# A minibinder for an extensin-like domain

Our target is an extensin-like C-terminal domain-containing protein from Roseobacteraceae: MPGKLRGCGVKNAIRLREVAGVTLSQPSVMECGTAKALKKWVENGLKPAVGRTGGGVSSLTIYGHYVCRTRNHRKGAKISEHGKGKAIDIGAIKLQNGQSLSVLKDWNKRREGRILKKAHRAACGPFGTVLGPDADKYHKDHFHFDTARHRSGSYCR

We start from this 72-residue minibinder: MENITLEINGRTYTVAEILRMPKGTVLIGELDGDDLVLRIDKDGDLHVHPLDETPAARRVARRVQREADRLQ

The two are predicted to dock like this:
Amino acid sequence: MPGKLRGCGVKNAIRLREVAGVTLSQPSVMECGTAKALKKWVENGLKPAVGRTGGGVSSLTIYGHYVCRTRNHRKGAKISEHGKGKAIDIGAIKLQNGQSLSVLKDWNKRREGRILKKAHRAACGPFGTVLGPDADKYHKDHFHFDTARHRSGSYCR
Amino acid sequence: MENITLEINGRTYTVAEILRMPKGTVLIGELDGDDLVLRIDKDGDLHVHPLDETPAARRVARRVQREADRLQ
Repeated sequence: MPGKLRGCGVKNAIRLREVAGVTLSQPSVMECGTAKALKKWVENGLKPAVGRTGGGVSSLTIYGHYVCRTRNHRKGAKISEHGKGKAIDIGAIKLQNGQSLSVLKDWNKRREGRILKKAHRAACGPFGTVLGPDADKYHKDHFHFDTARHRSGSYCR
Repeated sequence: MENITLEINGRTYTVAEILRMPKGTVLIGELDGDDLVLRIDKDGDLHVHPLDETPAARRVARRVQREADRLQ
């Protein structure tokens, strides 16, 4: 799926609505390889981290996925992994009982924060870049996972 | 022309006022009874998401996002 701007576009694009029984709050466009990484993380990381809390995982609240847009005629030095379908931003984990574990609100809470930190840590491996609230001030409200390749393995903060 | 305003910590802000906040600002705002997460990224772009995902909150978040996009 080619993008409107140079350097944008998604190879082998899919529009994902659900992964391993967990719904996405919005249909999310991504490269097939990114969807595979997300599936591995949901099955082997997210679900174990949540366990039976709140009845288990129901949904992921998606804050970002594929985007290719004009930025007030500015040219960025790099197209983000979102413009290549290699990234997904997750703002919350929704539980079967209706409770949400919000990255912004709950990261520093004792019980909820432990679950979020475990889920975040488990993305390291399936994804090449894993960022969250402790990475910088721009990630205080979400997890950023992407499938970019790094020479020394996954970059996780 | 719509004047979209949000309540943040008991004070009312327009989207234009929020867009003038420093890069890296993250706040919770309220509109029409729905809490929204507001984040200004490293490029100065505003991102708006429901704090708790419901169809109603998503519609409100999208409305604020469209206003932010129009003002930039």

The target site offers strand residues around Y63, a helical patch at L104 and K105, and loops bearing S25, the basic R69 and R71, and Y138, D141 and H142. Every structure and outcome here is a computed prediction, with nothing measured at the bench. Each step edits the binder and is compared with the running best.

## Loops and strands across the site

Step 1 makes E2→P and D52→T. Binder E2 has no stable contact, and D52 grazes target S100. Predicted binding seems stronger than for the starting design. Neither new residue holds a contact, and binder D45 loses its salt bridge to target R71, so the contacts leave the gain unexplained. We carry both edits forward.

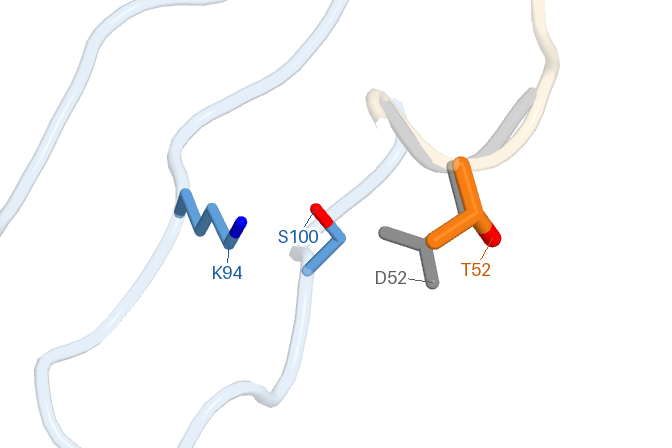
D52→T near target K94 and S100, with the old side chain gray, the new one orange and target residues blue. The close-ups each come from a single predicted structure, whose polar contacts are dashed; the text follows the consensus of the predictions, so the two can differ.

Step 2 is E53→K, at a loop glutamate resting against target S25 and T61. Relative to the running best, predicted binding deteriorates sharply. The binder cannot be placed reliably. Perhaps this polar patch suits a carboxylate, which accepts hydrogen bonds, better than a longer, positive side chain.

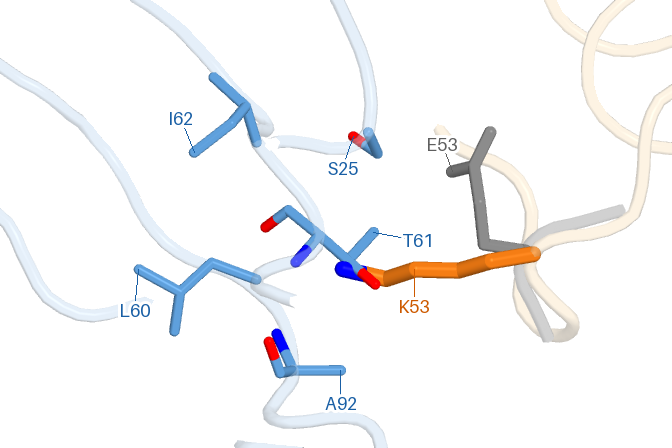
E53→K overlaid on the earlier pose, near target S25, T61 and I62.

Step 3 pairs K23→D with R39→T. Binder K23 brushes target K137 and Y138, while R39, on strand 4, lies against target H142 and forms a salt bridge with target D141. The variant shows much poorer modelled binding. No convincing complex emerges, plausibly because threonine cannot make that bridge, though either edit could contribute.

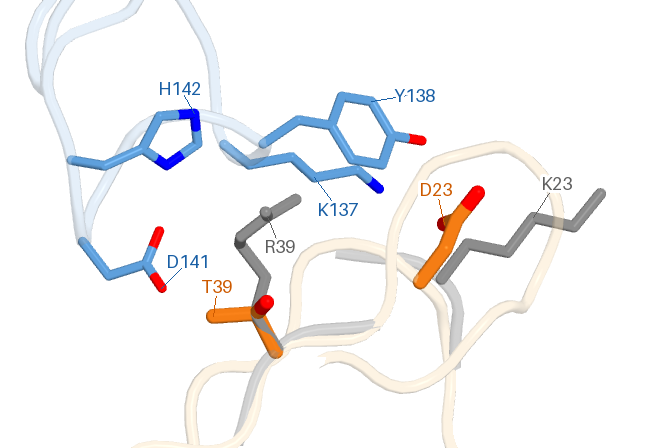
R39→T and K23→D on the earlier pose, with target K137, Y138, D141 and H142.

Step 4 combines K42→Q and H49→R. The binder's loop residue K42 leans on target Y138; its H49, on strand 5, touches target Y63 and hydrogen-bonds to that residue's backbone. Against the running best, the variant ranks far lower for predicted binding. Its placement is uncertain, and we cannot separate the two effects.

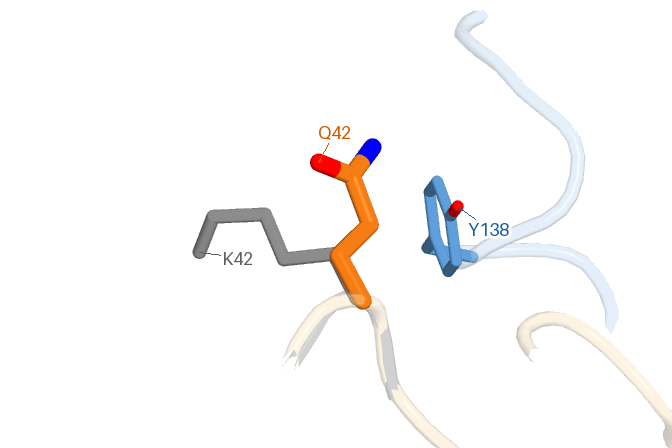
K42→Q on the earlier pose, beside target Y138.

Step 5 makes K42→D and H49→R, revisiting the same contacts with target Y138 and Y63. This yields a binder expected to grip far less firmly. Again there is no dependable pose. The shared arginine may be too long for its position, but both variants also lose the lysine.

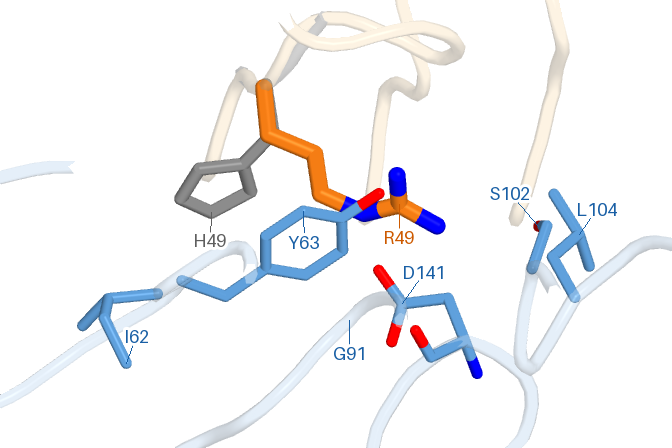
H49→R on the earlier pose, among target I62, Y63, L104 and D141.

Step 6 brings G44→P and Q72→D. Binder G44 skims target R74, and the terminal Q72 has a backbone hydrogen bond with target R71. All told, the variant is predicted to bind much more weakly. It finds no clear placement. Proline might strain strand 5 where glycine allows freedom, although that edit is not isolated.

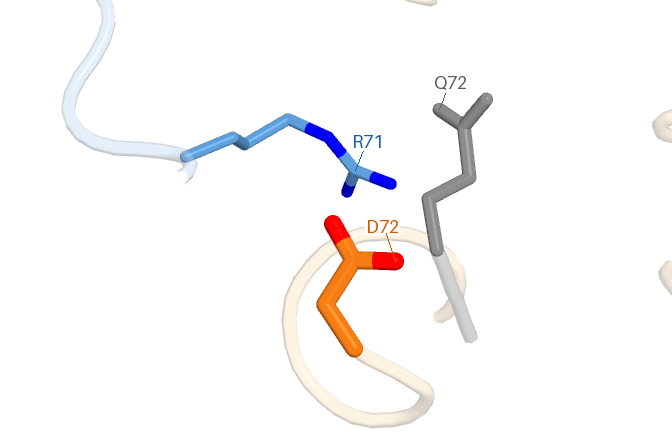
Q72→D on the earlier pose, beside target R71.

Step 7 makes R39→M and D43→N. The arginine pairs with target D141, and the aspartate has a backbone hydrogen bond with target R74. Computed binding seems far weaker than for the running best. The complex is poorly defined; methionine keeps some of arginine's reach but none of its charge, which may matter here.

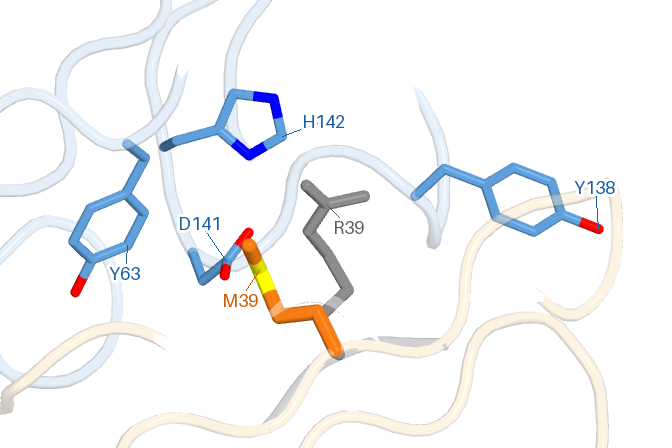
R39→M on the earlier pose, with target Y63, Y138, D141 and H142.

## The periphery and the central strands

Step 8 introduces E30→K on strand 3 and E67→L on helix 2, where neither glutamate keeps a target contact. Relative to the running best, predicted binding improves. The replacements make no lasting contact either, so the interface offers no direct explanation; reduced negative charge or a steadier fold might help. We keep both edits.

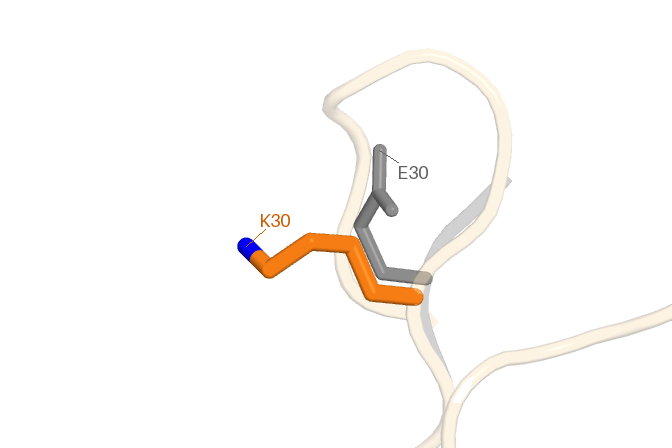
E30→K, with no target residue close enough to draw.

Step 9 joins V37→F to K42→M. Binder V37, on strand 4, nestles against target L104 and D141, while K42 meets target Y138. The variant shows much poorer predicted binding. No trustworthy pose remains. A phenyl ring could crowd the valine's space, though the lysine's loss may also count.

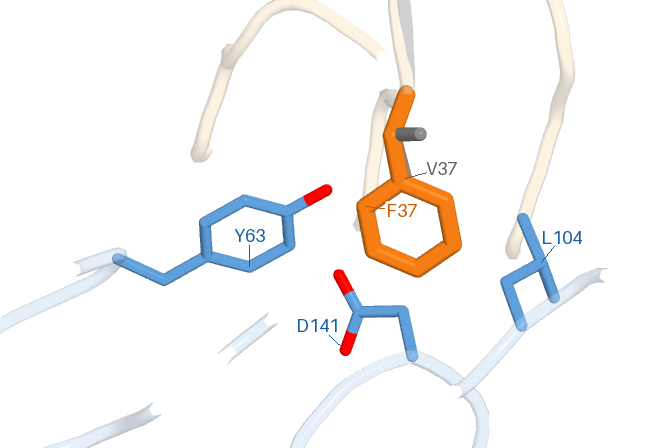
V37→F on the earlier pose, with target Y63, L104 and D141.

Step 10 makes R39→N and H49→V, replacing the partners of target D141 and Y63. Benchmarked against the running best, it ranks far lower for computed binding. Its position is unresolved, probably because asparagine cannot form the salt bridge and valine's side chain cannot form the hydrogen bond.

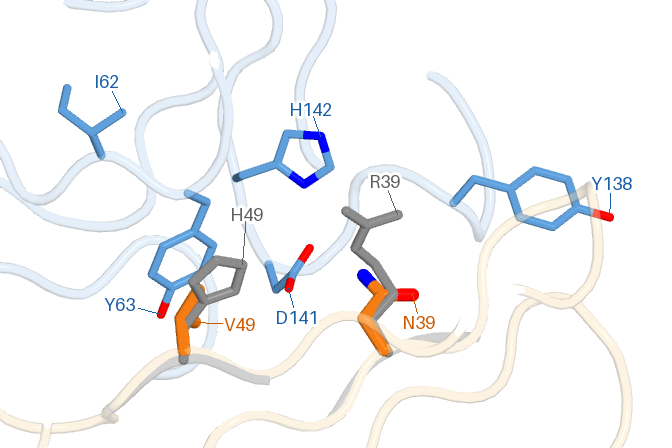
R39→N and H49→V on the earlier pose, with target Y63, Y138, D141 and H142.

Step 11 tries V37→A and D45→N. The valine sits against target L104 and D141; the aspartate only brushes target R69. These edits yield a binder expected to grip less firmly. Alanine merely grazes target Y63 and L104, and asparagine still brushes target R69. Binder K23 gains a backbone hydrogen bond to target K137, while binder E53 loses its packing against target S25. Thinner packing is a plausible cause, though the edits are not separated.

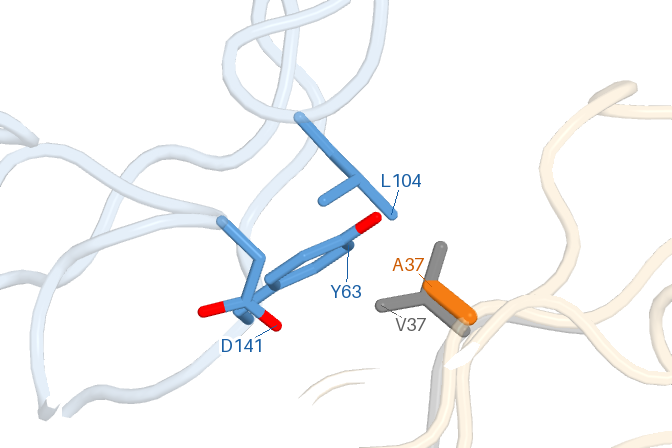
V37→A with target Y63, L104 and D141.

Step 12 makes G24→N and D45→E. The glycine lightly touches target K137 and Y138, as the aspartate does target R69. All told, modelled binding is much weaker. No reliable arrangement appears, and such faint contacts do little to explain why. The binder's backbone may need glycine's flexibility.

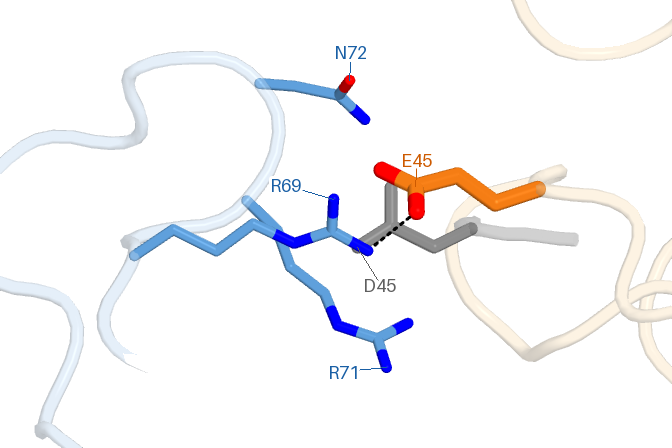
D45→E near target R69, R71 and N72.

## Facing target D141, Y138 and Y63

Step 13 is R39→N alone, at the contact with target D141 and H142. Predicted binding seems far weaker than for the running best. This single edit is enough to leave the pose uncertain. Arginine's length and positive charge together appear important, which also fits the threonine and methionine variants.

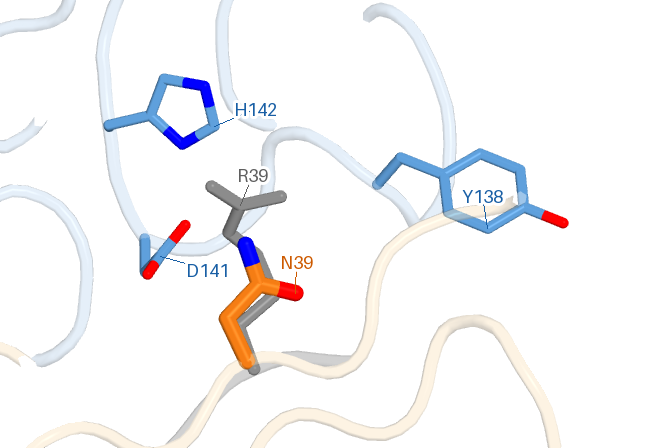
R39→N on the earlier pose, with target Y138, D141 and H142.

Step 14 combines K42→F and D69→H. The lysine rests on target Y138, and binder D69 has no stable contact at this stage. Relative to the running best, predicted binding deteriorates. Phenylalanine still lies against target Y138 and histidine holds no contact, so the contacts do not explain the decline.

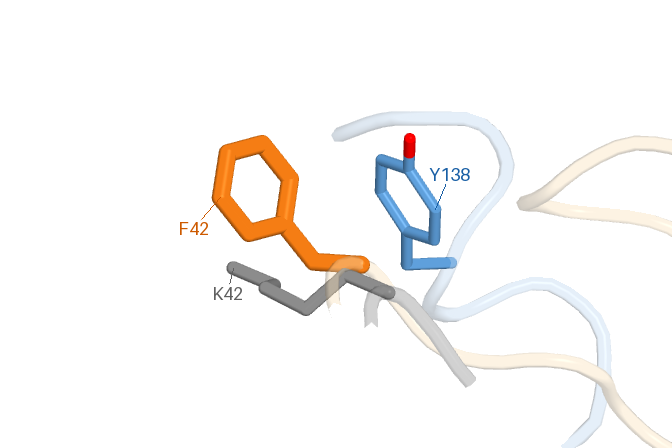
K42→F beside target Y138.

Step 15 makes H49→I, where histidine touches target Y63 and bonds to its backbone. The variant shows much poorer computed binding. It has no well-defined pose. Like valine, isoleucine is nonpolar and branches near the backbone, probably a poor match for an exposed peptide group.

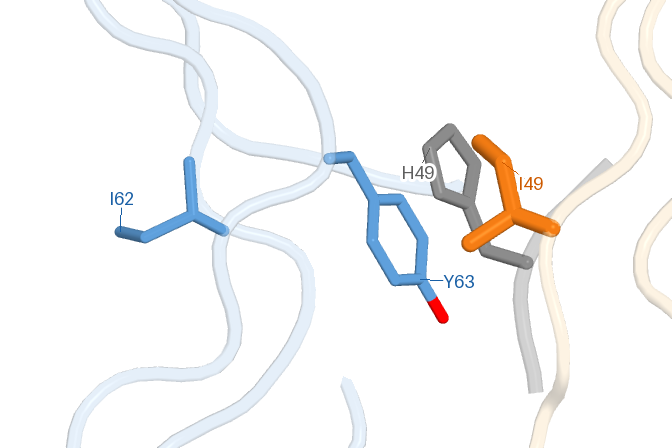
H49→I with target I62 and Y63.

Step 16 makes H49→N, at that same contact with target Y63. Against the running best, it ranks far higher for predicted binding. Asparagine still sits against target Y63, though without histidine's hydrogen bond. Hydrogen bonds appear elsewhere: from the backbone of binder P50 to target Y63, from binder R39 to the backbone of target Y138, and from binder E53 to target S25. A small polar residue may let the surfaces settle together as arginine, valine and isoleucine cannot. We carry this edit forward.

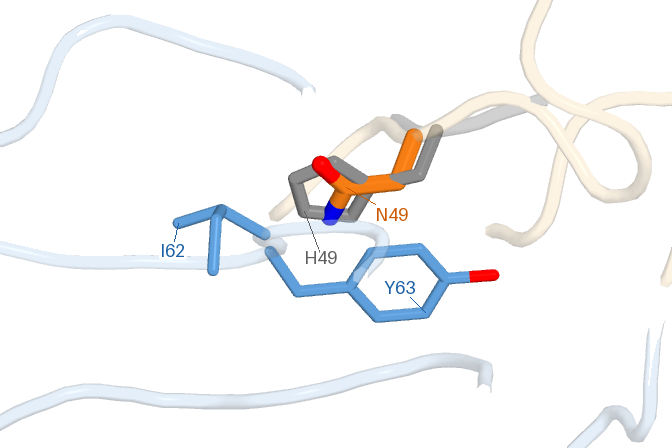
H49→N with target I62 and Y63.

## Along binder strands 4 and 5

Step 17 is I40→M, at a residue that just reaches target Y138. It yields a binder expected to grip about as firmly as the running best. Methionine's contact is equally faint, suggesting that this swap matters little to the interface. We retain isoleucine.

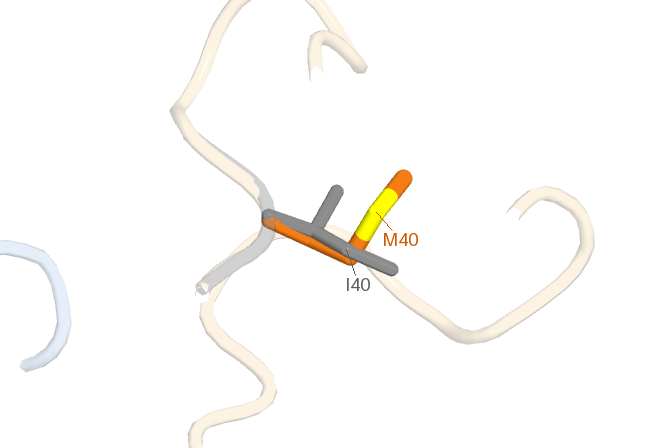
I40→M, with no target residue near enough to show.

Step 18 pairs R39→V with H47→R. Binder R39 now engages target Y138, D141 and H142, while H47 skims target R69. All told, the variant is predicted to bind much more weakly. The binder shifts, and neither new residue keeps a contact. An arginine at 47 apparently cannot stand in for the one at 39.

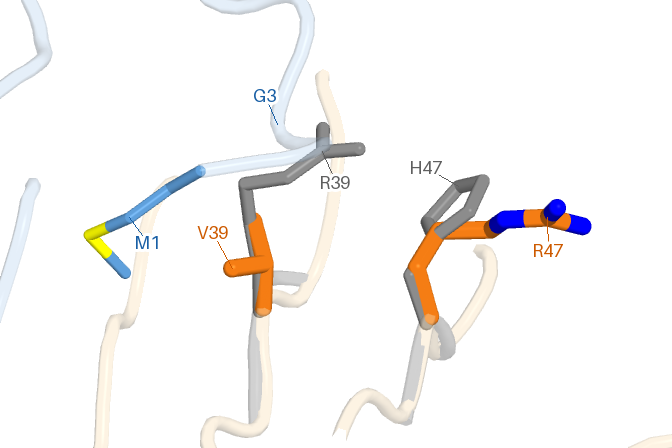
R39→V and H47→R near target M1 and G3, with the old binder laid onto the new pose.

Step 19 makes L46→E and L51→T. Binder L46 grazes target R69, and L51, in a loop, rests against target K105. Predicted binding seems far weaker than for the running best. No credible pose emerges. A new charge could disturb strand 5, or threonine could offer too little nonpolar surface; we cannot tell which.

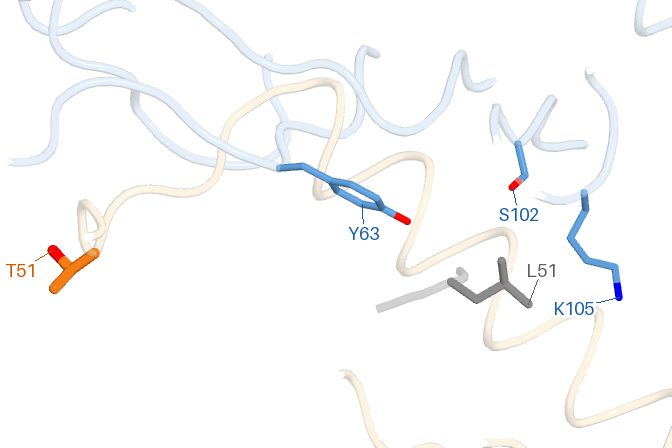
L51→T on the earlier pose, with target Y63, S102 and K105.

## The whole interface

The overall best carries E2→P, E30→K, H49→N, D52→T and E67→L. Its interface is confidently modelled, and its predicted binding is far better than at the start.

Here is its sequence: MPNITLEINGRTYTVAEILRMPKGTVLIGKLDGDDLVLRIDKDGDLHVNPLTETPAARRVARRVQRLADRLQ

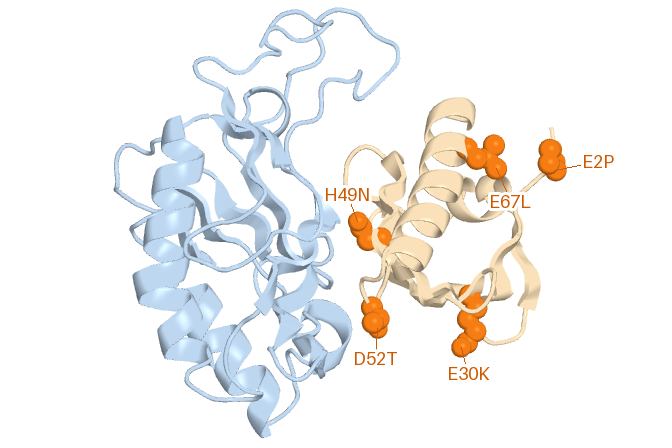
The final complex, with the target pale blue, the binder pale orange and changed side chains as orange spheres.

So what does this target want? The predictions most clearly favor arginine at binder position 39, reaching target D141 and the backbone of target Y138; a small polar asparagine at 49, against target Y63; and glutamate at 53, beside target S25 and T61.

Around these, the favored design sets its aliphatic V26, I28 and V37 against target L104, its L51 against target K105, and its K42 against target Y138. From binder helix 2, R58 and R62 meet target Q26, and D69 forms a salt bridge with target R69. None of these supporting positions is tested alone.

The predictions argue against removing the arginine at 39, putting a branched nonpolar residue at 49, or reversing the charge at 53. More tentatively, since the evidence comes from paired edits, they favor avoiding arginine at 49 and keeping valine's size at 37, the lysine at 42, the glycines at 24 and 44, and the leucines at 46 and 51.